The target was an LppX_LprAFG lipoprotein from Streptomycetaceae, with this sequence: MTARGPASRRGWRRRTAVAVAGATLWFGTVACGSDEPAVETNGVEELPPDEIEERARTAATEAATVRLSGTVVAEGSAFRLDMRIGPEGGVGEVSMEDTTFELLRVGDDMYMRADAAFWETEGIPEELESDPTQKLDGKYVLVSPDDPAYAQLSGFTEKNALLESLLVLDGERTTGEESEVDGVRTIQLNAAEGDGGTLDVALEGTPYPLRLHRGGDAGDLRLTDWDQEFSLHPPADEEVVDYGDEVLPEDD

The starting design was a 67-residue minibinder: MFSEKEKEFLLSIADAFEIFLDKIEKRIEKLMKKANSGEINIILNVFASKVKKMKKLIKEFKKELKK

This is the structural model for those sequences.
Amino acid sequence: MTARGPASRRGWRRRTAVAVAGATLWFGTVACGSDEPAVETNGVEELPPDEIEERARTAATEAATVRLSGTVVAEGSAFRLDMRIGPEGGVGEVSMEDTTFELLRVGDDMYMRADAAFWETEGIPEELESDPTQKLDGKYVLVSPDDPAYAQLSGFTEKNALLESLLVLDGERTTGEESEVDGVRTIQLNAAEGDGGTLDVALEGTPYPLRLHRGGDAGDLRLTDWDQEFSLHPPADEEVVDYGDEVLPEDD
Amino acid sequence: MFSEKEKEFLLSIADAFEIFLDKIEKRIEKLMKKANSGEINIILNVFASKVKKMKKLIKEFKKELKK
Repeated sequence: MTARGPASRRGWRRRTAVAVAGATLWFGTVACGSDEPAVETNGVEELPPDEIEERARTAATEAATVRLSGTVVAEGSAFRLDMRIGPEGGVGEVSMEDTTFELLRVGDDMYMRADAAFWETEGIPEELESDPTQKLDGKYVLVSPDDPAYAQLSGFTEKNALLESLLVLDGERTTGEESEVDGVRTIQLNAAEGDGGTLDVALEGTPYPLRLHRGGDAGDLRLTDWDQEFSLHPPADEEVVDYGDEVLPEDD
Repeated sequence: MFSEKEKEFLLSIADAFEIFLDKIEKRIEKLMKKANSGEINIILNVFASKVKKMKKLIKEFKKELKK
């Protein structure tokens, strides 16, 4: 079959193209150099804007997993996120300024550790760094469900809660242009003509949200790997708080 | 400009960072009490200083965000 690929970015909006010219005519018309062949869409681009948004949010809610990555800018500071979240928990990184921590939840067990760069020291000879770094770098801190931090961190590892907090559009919705995100055709949904954000909704397969340009230059988020399984493993016991003597249950 | 929902979420991120840093600080202090050499304590104090700097930055961020 014709090398496919690239032909038709255009609108699969030509519903009458299906008028099935008997089977023998299909390949003959493809050679004419129009936007053919048109790729079948899921049809959401034809819906009112509010319904496009509803389909995207429903698709996101019904998916089991997602990878959420990108930047949120607030008050001159940037937060970077890169989280994979599913029904068994989540794993990823959260950064503020020059500090990154990793967050891991497996079932009800929540773990945090500082990124390796946090433990780097400038101006200290390498032979002096090795022992304290070995005791801290790569080590996880378990966050007990009874710890106040548990409740605050659980939102990062709950897919629908996190999506609800981050997929924010503000203002009147209008349908924008067709576009592409990572080779997938999309229809853009604008809020306040873009000032309240722009959401790219997939036109191929399930109408997942794929990218949010946040309003006011407040960041750019990508949503990928929808419904793709990923593995979560608790850290090995020796990776959890390794100070020679393992952490004992203590009265606080 | 952020909606109230976004402000609450950003504040919760900042709170989570503070709690994490408090836990790290306590671990560093525990290690300092067990340390057998001044060289190890120098490195642990560098880590403690990093924690304090980050906590200050987070406190300033929360203050600005609430304005």

The binder's two helices lay against a largely hydrophobic site formed by target strands (F79, V94, M96, F101, M112) and helices (F118, W119, L136, F156, L162), with charged residues nearby. Below, residues numbered up to 67 are the binder's, and higher numbers are the target's. All structures and binding effects were computed, and none was measured. Each mutant was built on and compared with the reference, the best design so far.

## Mutant 1: I24V and R27V

In the first helix, I24 rested on target W119 and R27 on V241. Replacing both with valine left predicted binding about the same, and the starting design remained the reference. V24 only grazed W119, while V27 met L136 and Y243, so small losses and gains may have cancelled.

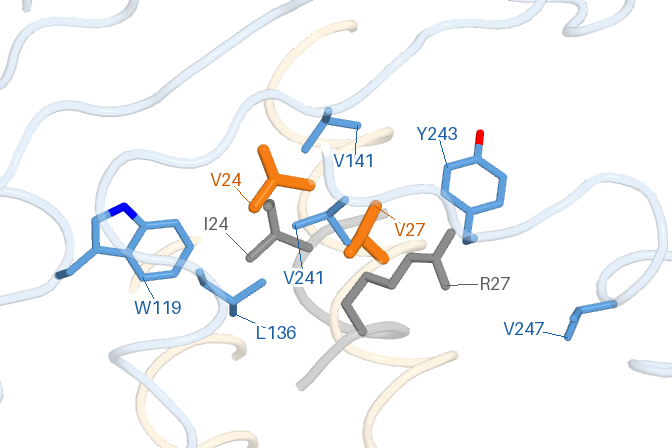
R27V and I24V near target W119, L136 and Y243, with old side chains gray, new ones orange and target residues blue. Dashes in these pictures mark polar contacts in a single prediction; only those that persist from model to model count as bonds in the text.

## Mutant 2: S12N, F47Y and K50R

S12 skimmed target Q152. In the second helix, F47 lay against W119, T121 and L136, while K50 touched F118 and hydrogen-bonded to the backbone of F118 and E120. The mutant was predicted to bind more tightly and became the reference. N12 reached Q152, R50 kept the lysine's interactions, and Y47 added a hydrogen bond to the W119 backbone. A hydroxyl that finds a partner without displacing its ring is a plausible gain, although no change was tested alone.

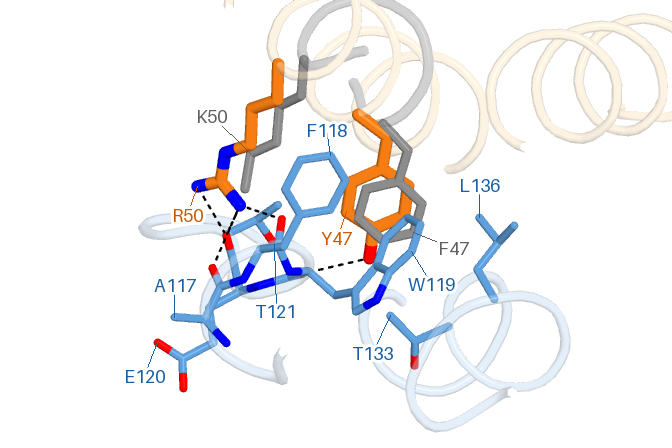
F47Y and K50R beside target F118, W119 and E120.

## Mutant 3: R27I

R27 now hydrogen-bonded to the backbone of target K135 and leaned on L136 and Y243. Isoleucine was predicted to be harmless but no better, and was not kept. It touched Y243 and L248, suggesting that nonpolar contact could substitute for the hydrogen bond.

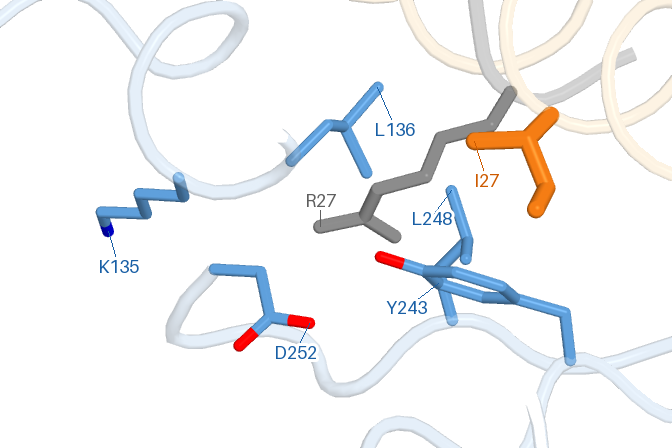
R27I among target K135, L136, Y243 and L248.

## Mutant 4: S49Y

S49, in the second helix, had no lasting contact with the target. Predicted binding was essentially unchanged with tyrosine, so the reference stood. The ring found no partner either, probably because this position lay outside the interface.

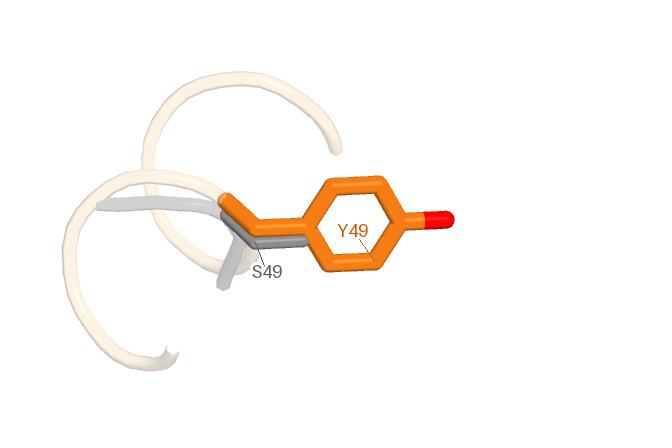
S49Y, with no target residue close enough to be drawn.

## Mutant 5: F17L

F17, midway along the first helix, sat against target strand residues F79, V94, F101 and M112. With leucine, predicted binding was stronger, and the change was carried forward. Of those partners L17 kept only F101, so the contacts did not explain the gain. A smaller hydrophobic side chain may have fitted with less strain.

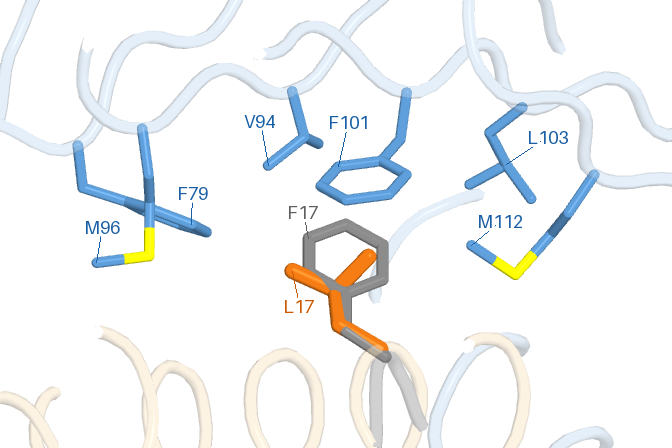
F17L facing target F79, V94, F101 and M112.

## Mutant 6: F2W, S3V and D15T

In the N-terminal loop, F2 touched target V72, A74 and R214, and S3 brushed V168. D15, in the first helix, just reached Q152. The three changes together made little difference to predicted binding and were dropped. W2 lost A74, V3 met V168 and D170, and T15 settled against Q152, apparently with no net benefit.

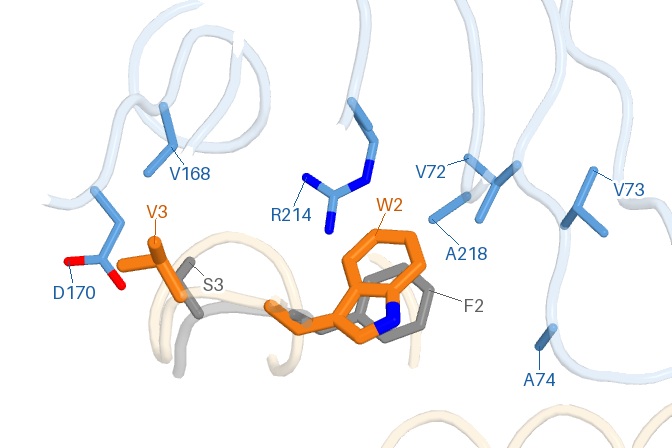
F2W and S3V near target V72, V168 and R214.

## Mutant 7: L57I

L57, in the second helix, lay against E97 in a target loop. Its isomer isoleucine came out level in the prediction and was not adopted. I57 also touched E97, consistent with either branched side chain serving here.

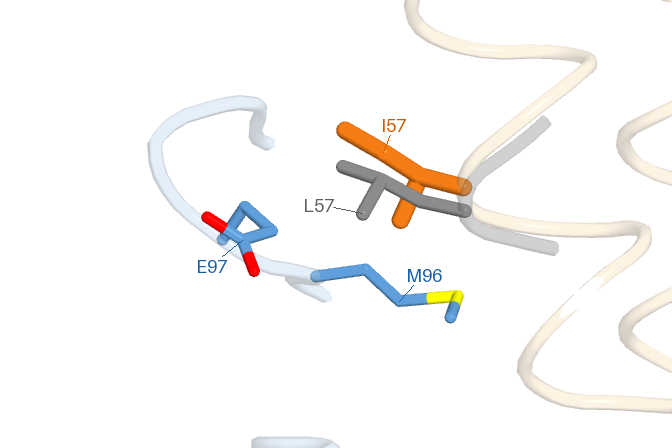
L57I beside target M96 and E97.

## Mutant 8: L21M, I24L and K53N

L21 contacted target F101, I24 lightly touched W119, V141 and Y243, and K53 lay at the edge of E97 and D98. This combination was predicted to destabilize the complex and was set aside. M21 retained F101 and L24 pressed against W119 and Y243, but N53 had no stable partner. Removing a positive charge near an acidic loop may have cost something, though the other changes could also have been responsible.

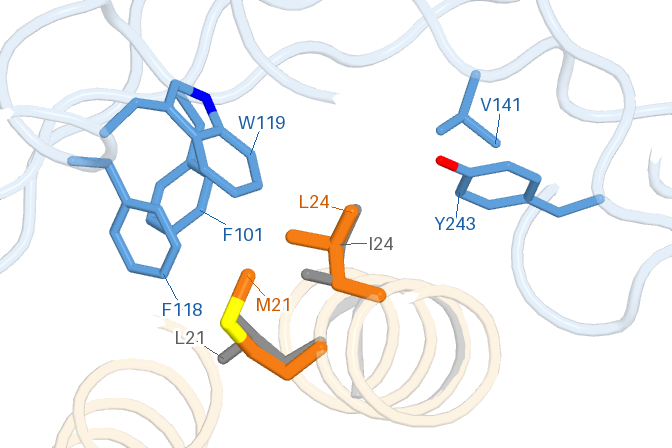
I24L and L21M near target F101, W119 and Y243.

## Mutant 9: F9H, R50S and V51A

F9 occupied a patch formed by target F156, L162, S165 and L166. R50 hydrogen-bonded to the backbone of F118 and E120, and both it and V51 touched F118. The mutant came out far behind in the prediction and was discarded. No reliable bound arrangement emerged, so new contacts could not be assigned. A more polar ring at position 9 and shorter side chains at F118 may have loosened both helices at once.

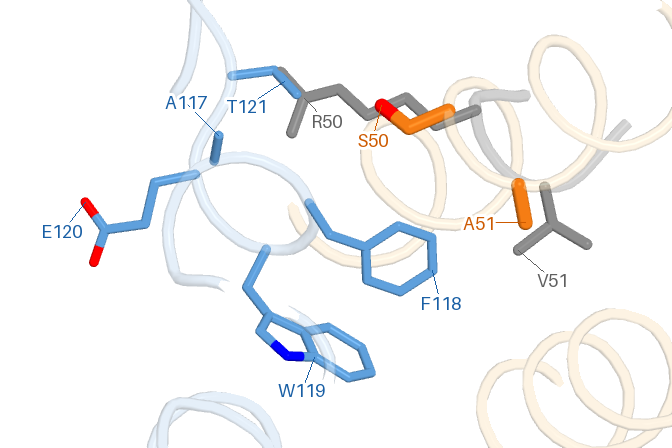
R50S and V51A near target F118 and E120.

## Mutant 10: F9I

Here F9, with its contacts to target F156, L162, S165 and L166, was changed alone. Isoleucine was predicted to be helpful, and this mutant became the reference. I9 exchanged L166 for G155 and kept the rest, while elsewhere L17 gained V94 and F20 gained A114. A compact aliphatic side chain may have let the first helix seat better.

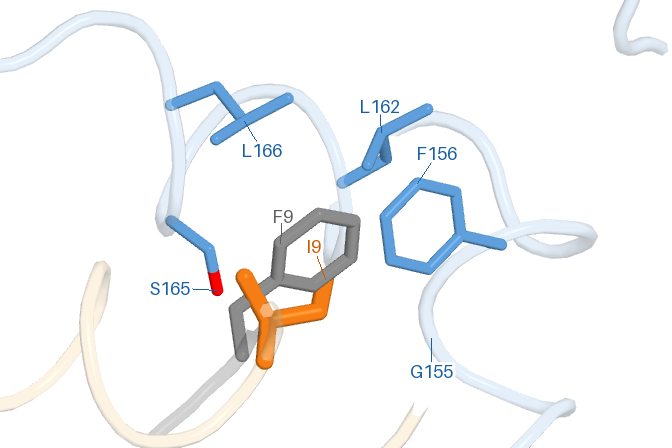
I9 in place of F9, against target G155, F156 and L162.

## Mutant 11: I9Y and I58Y

I9 rested on target G155, F156, L162 and S165, while I58 in the second helix only skimmed M96. With tyrosine at both positions, predicted binding was much weaker, and the reference was retained. Y9 returned to the contacts of the original phenylalanine, and Y58 reached M96 and F101. Crowding or a poorly accommodated hydroxyl could explain the loss, but neither position could be singled out.

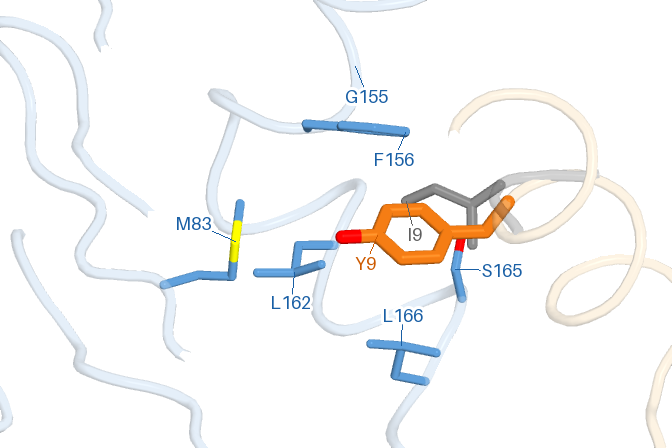
I9Y near target F156, L162, S165 and L166.

## Mutant 12: L57M

L57 still lay against target E97. The methionine mutant was predicted to bind more weakly and was not kept. M57 touched the same residue, leaving no explanation in the contacts. Since isoleucine had been tolerated, the more flexible, unbranched chain may have been the drawback.

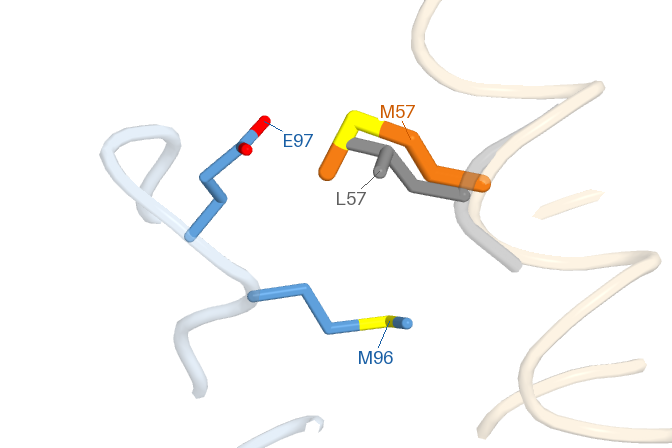
L57M next to target M96 and E97.

## Mutant 13: M54A and E64D

M54 contacted target M96, T99 and F101. Near the binder's C-terminus, E64 touched A74 and E75, close to the latter's like charge. The pair came out ahead in the prediction and entered the reference. A54 touched only T99, while D64 kept A74 and E75, hydrogen-bonded to S77 and no longer showed the close approach of like charges. K53 also formed a salt bridge with D98. Reduced repulsion and closer seating of the second helix were both plausible, but the changes were not separated.

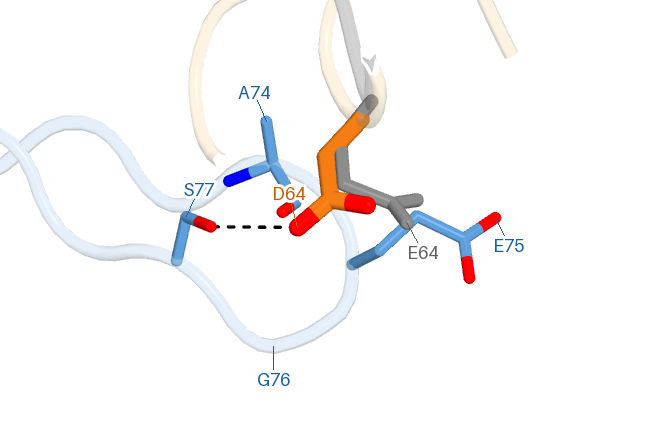
E64D beside target A74, E75 and S77.

## Mutant 14: I43V

I43, early in the second helix, touched target I124 and T133. Shortening it to valine was neutral in the prediction, and the reference stayed. V43 kept both partners, so the extra carbon probably contributed little.

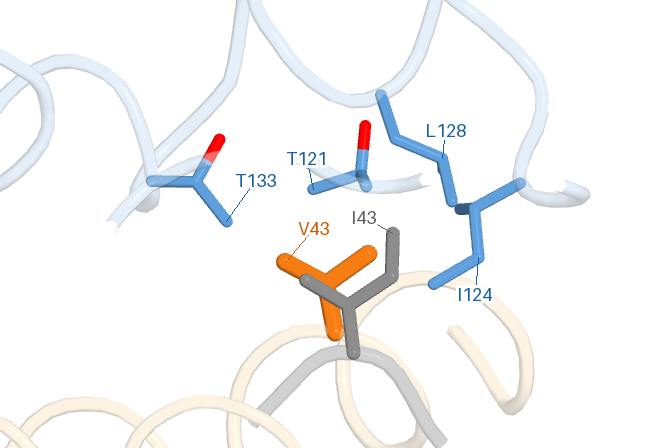
I43V near target I124 and T133.

## Mutant 15: I19R

I19, in the first helix, rested on target A149. Arginine left predicted binding roughly where it was and was not retained. R19 formed a salt bridge with D147 and touched P148 instead of A149. Water competes for exposed charges, which may explain why the bridge brought no advantage.

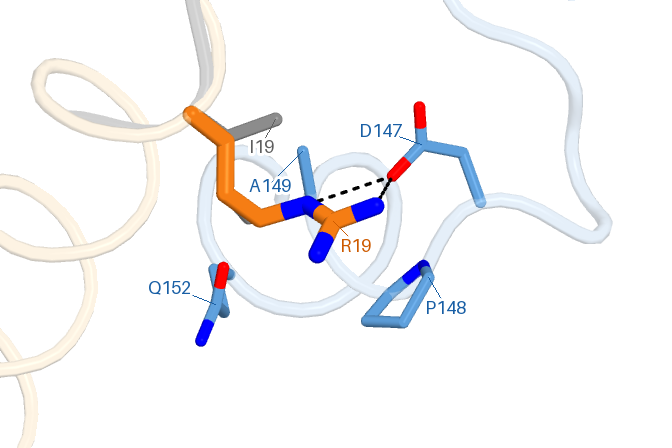
I19R near target D147, P148 and A149.

## Mutant 16: I43L, R50M and D64N

I43 touched target I124 and T133, R50 hydrogen-bonded to the backbone of F118 and E120, and D64 hydrogen-bonded to S77. The changes were predicted to be very harmful together and were rejected. The complex could not be modelled with confidence. Methionine cannot reproduce arginine's hydrogen bonds, which made position 50 a suspect, though the other changes were not excluded.

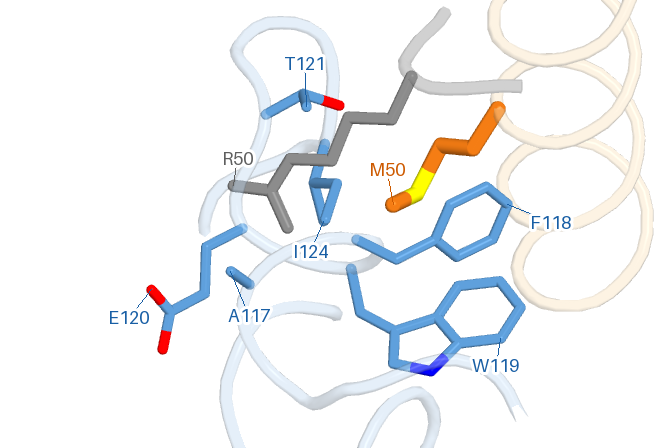
R50M near target F118, W119 and E120.

## The final design

Mutant 13 was the best overall, carrying F9I, S12N, F17L, F47Y, K50R, M54A and E64D. Its interface was modelled with confidence, and its predicted binding was much stronger than that of the starting design.

Its sequence was: MFSEKEKEILLNIADALEIFLDKIEKRIEKLMKKANSGEINIILNVYASRVKKAKKLIKEFKKDLKK

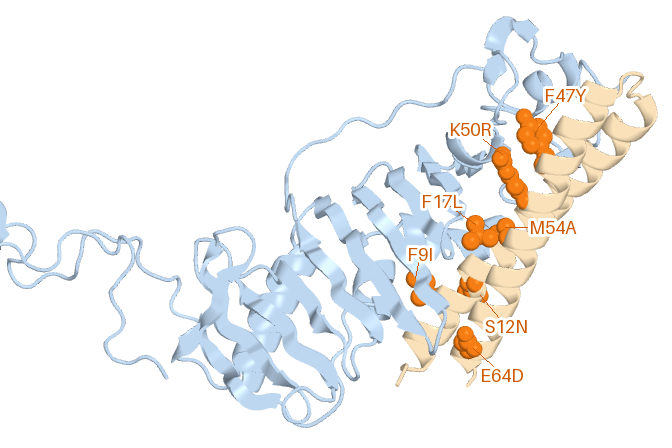
The final complex, with the target pale blue, the binder pale orange and side chains that differ from the start as orange spheres.

The predictions favored a hydrophobic first helix, with I9 and I13 against target F156, and L17, F20 and L21 against F101. At positions 9 and 17, medium-sized aliphatic side chains did better than phenylalanine. In the second helix, they favored designs with Y47 and R50 donating hydrogen bonds to the target backbone at F118 to E120, a small residue at 54, a branched one at 57, and aspartate at 64 beside S77. V51 and F61 supplied further hydrophobic contact, while K5, E6, K23 and K53 paired with target E164, R214, D147 and D98.

Positions 19, 27, 43 and 49 tolerated the single changes tried, without predicted gain. The predictions argued against methionine at 57 and, on evidence from combined changes only, against polar rings at 9, tyrosine at 58, and the loss of a long, positively charged hydrogen-bond donor at 50.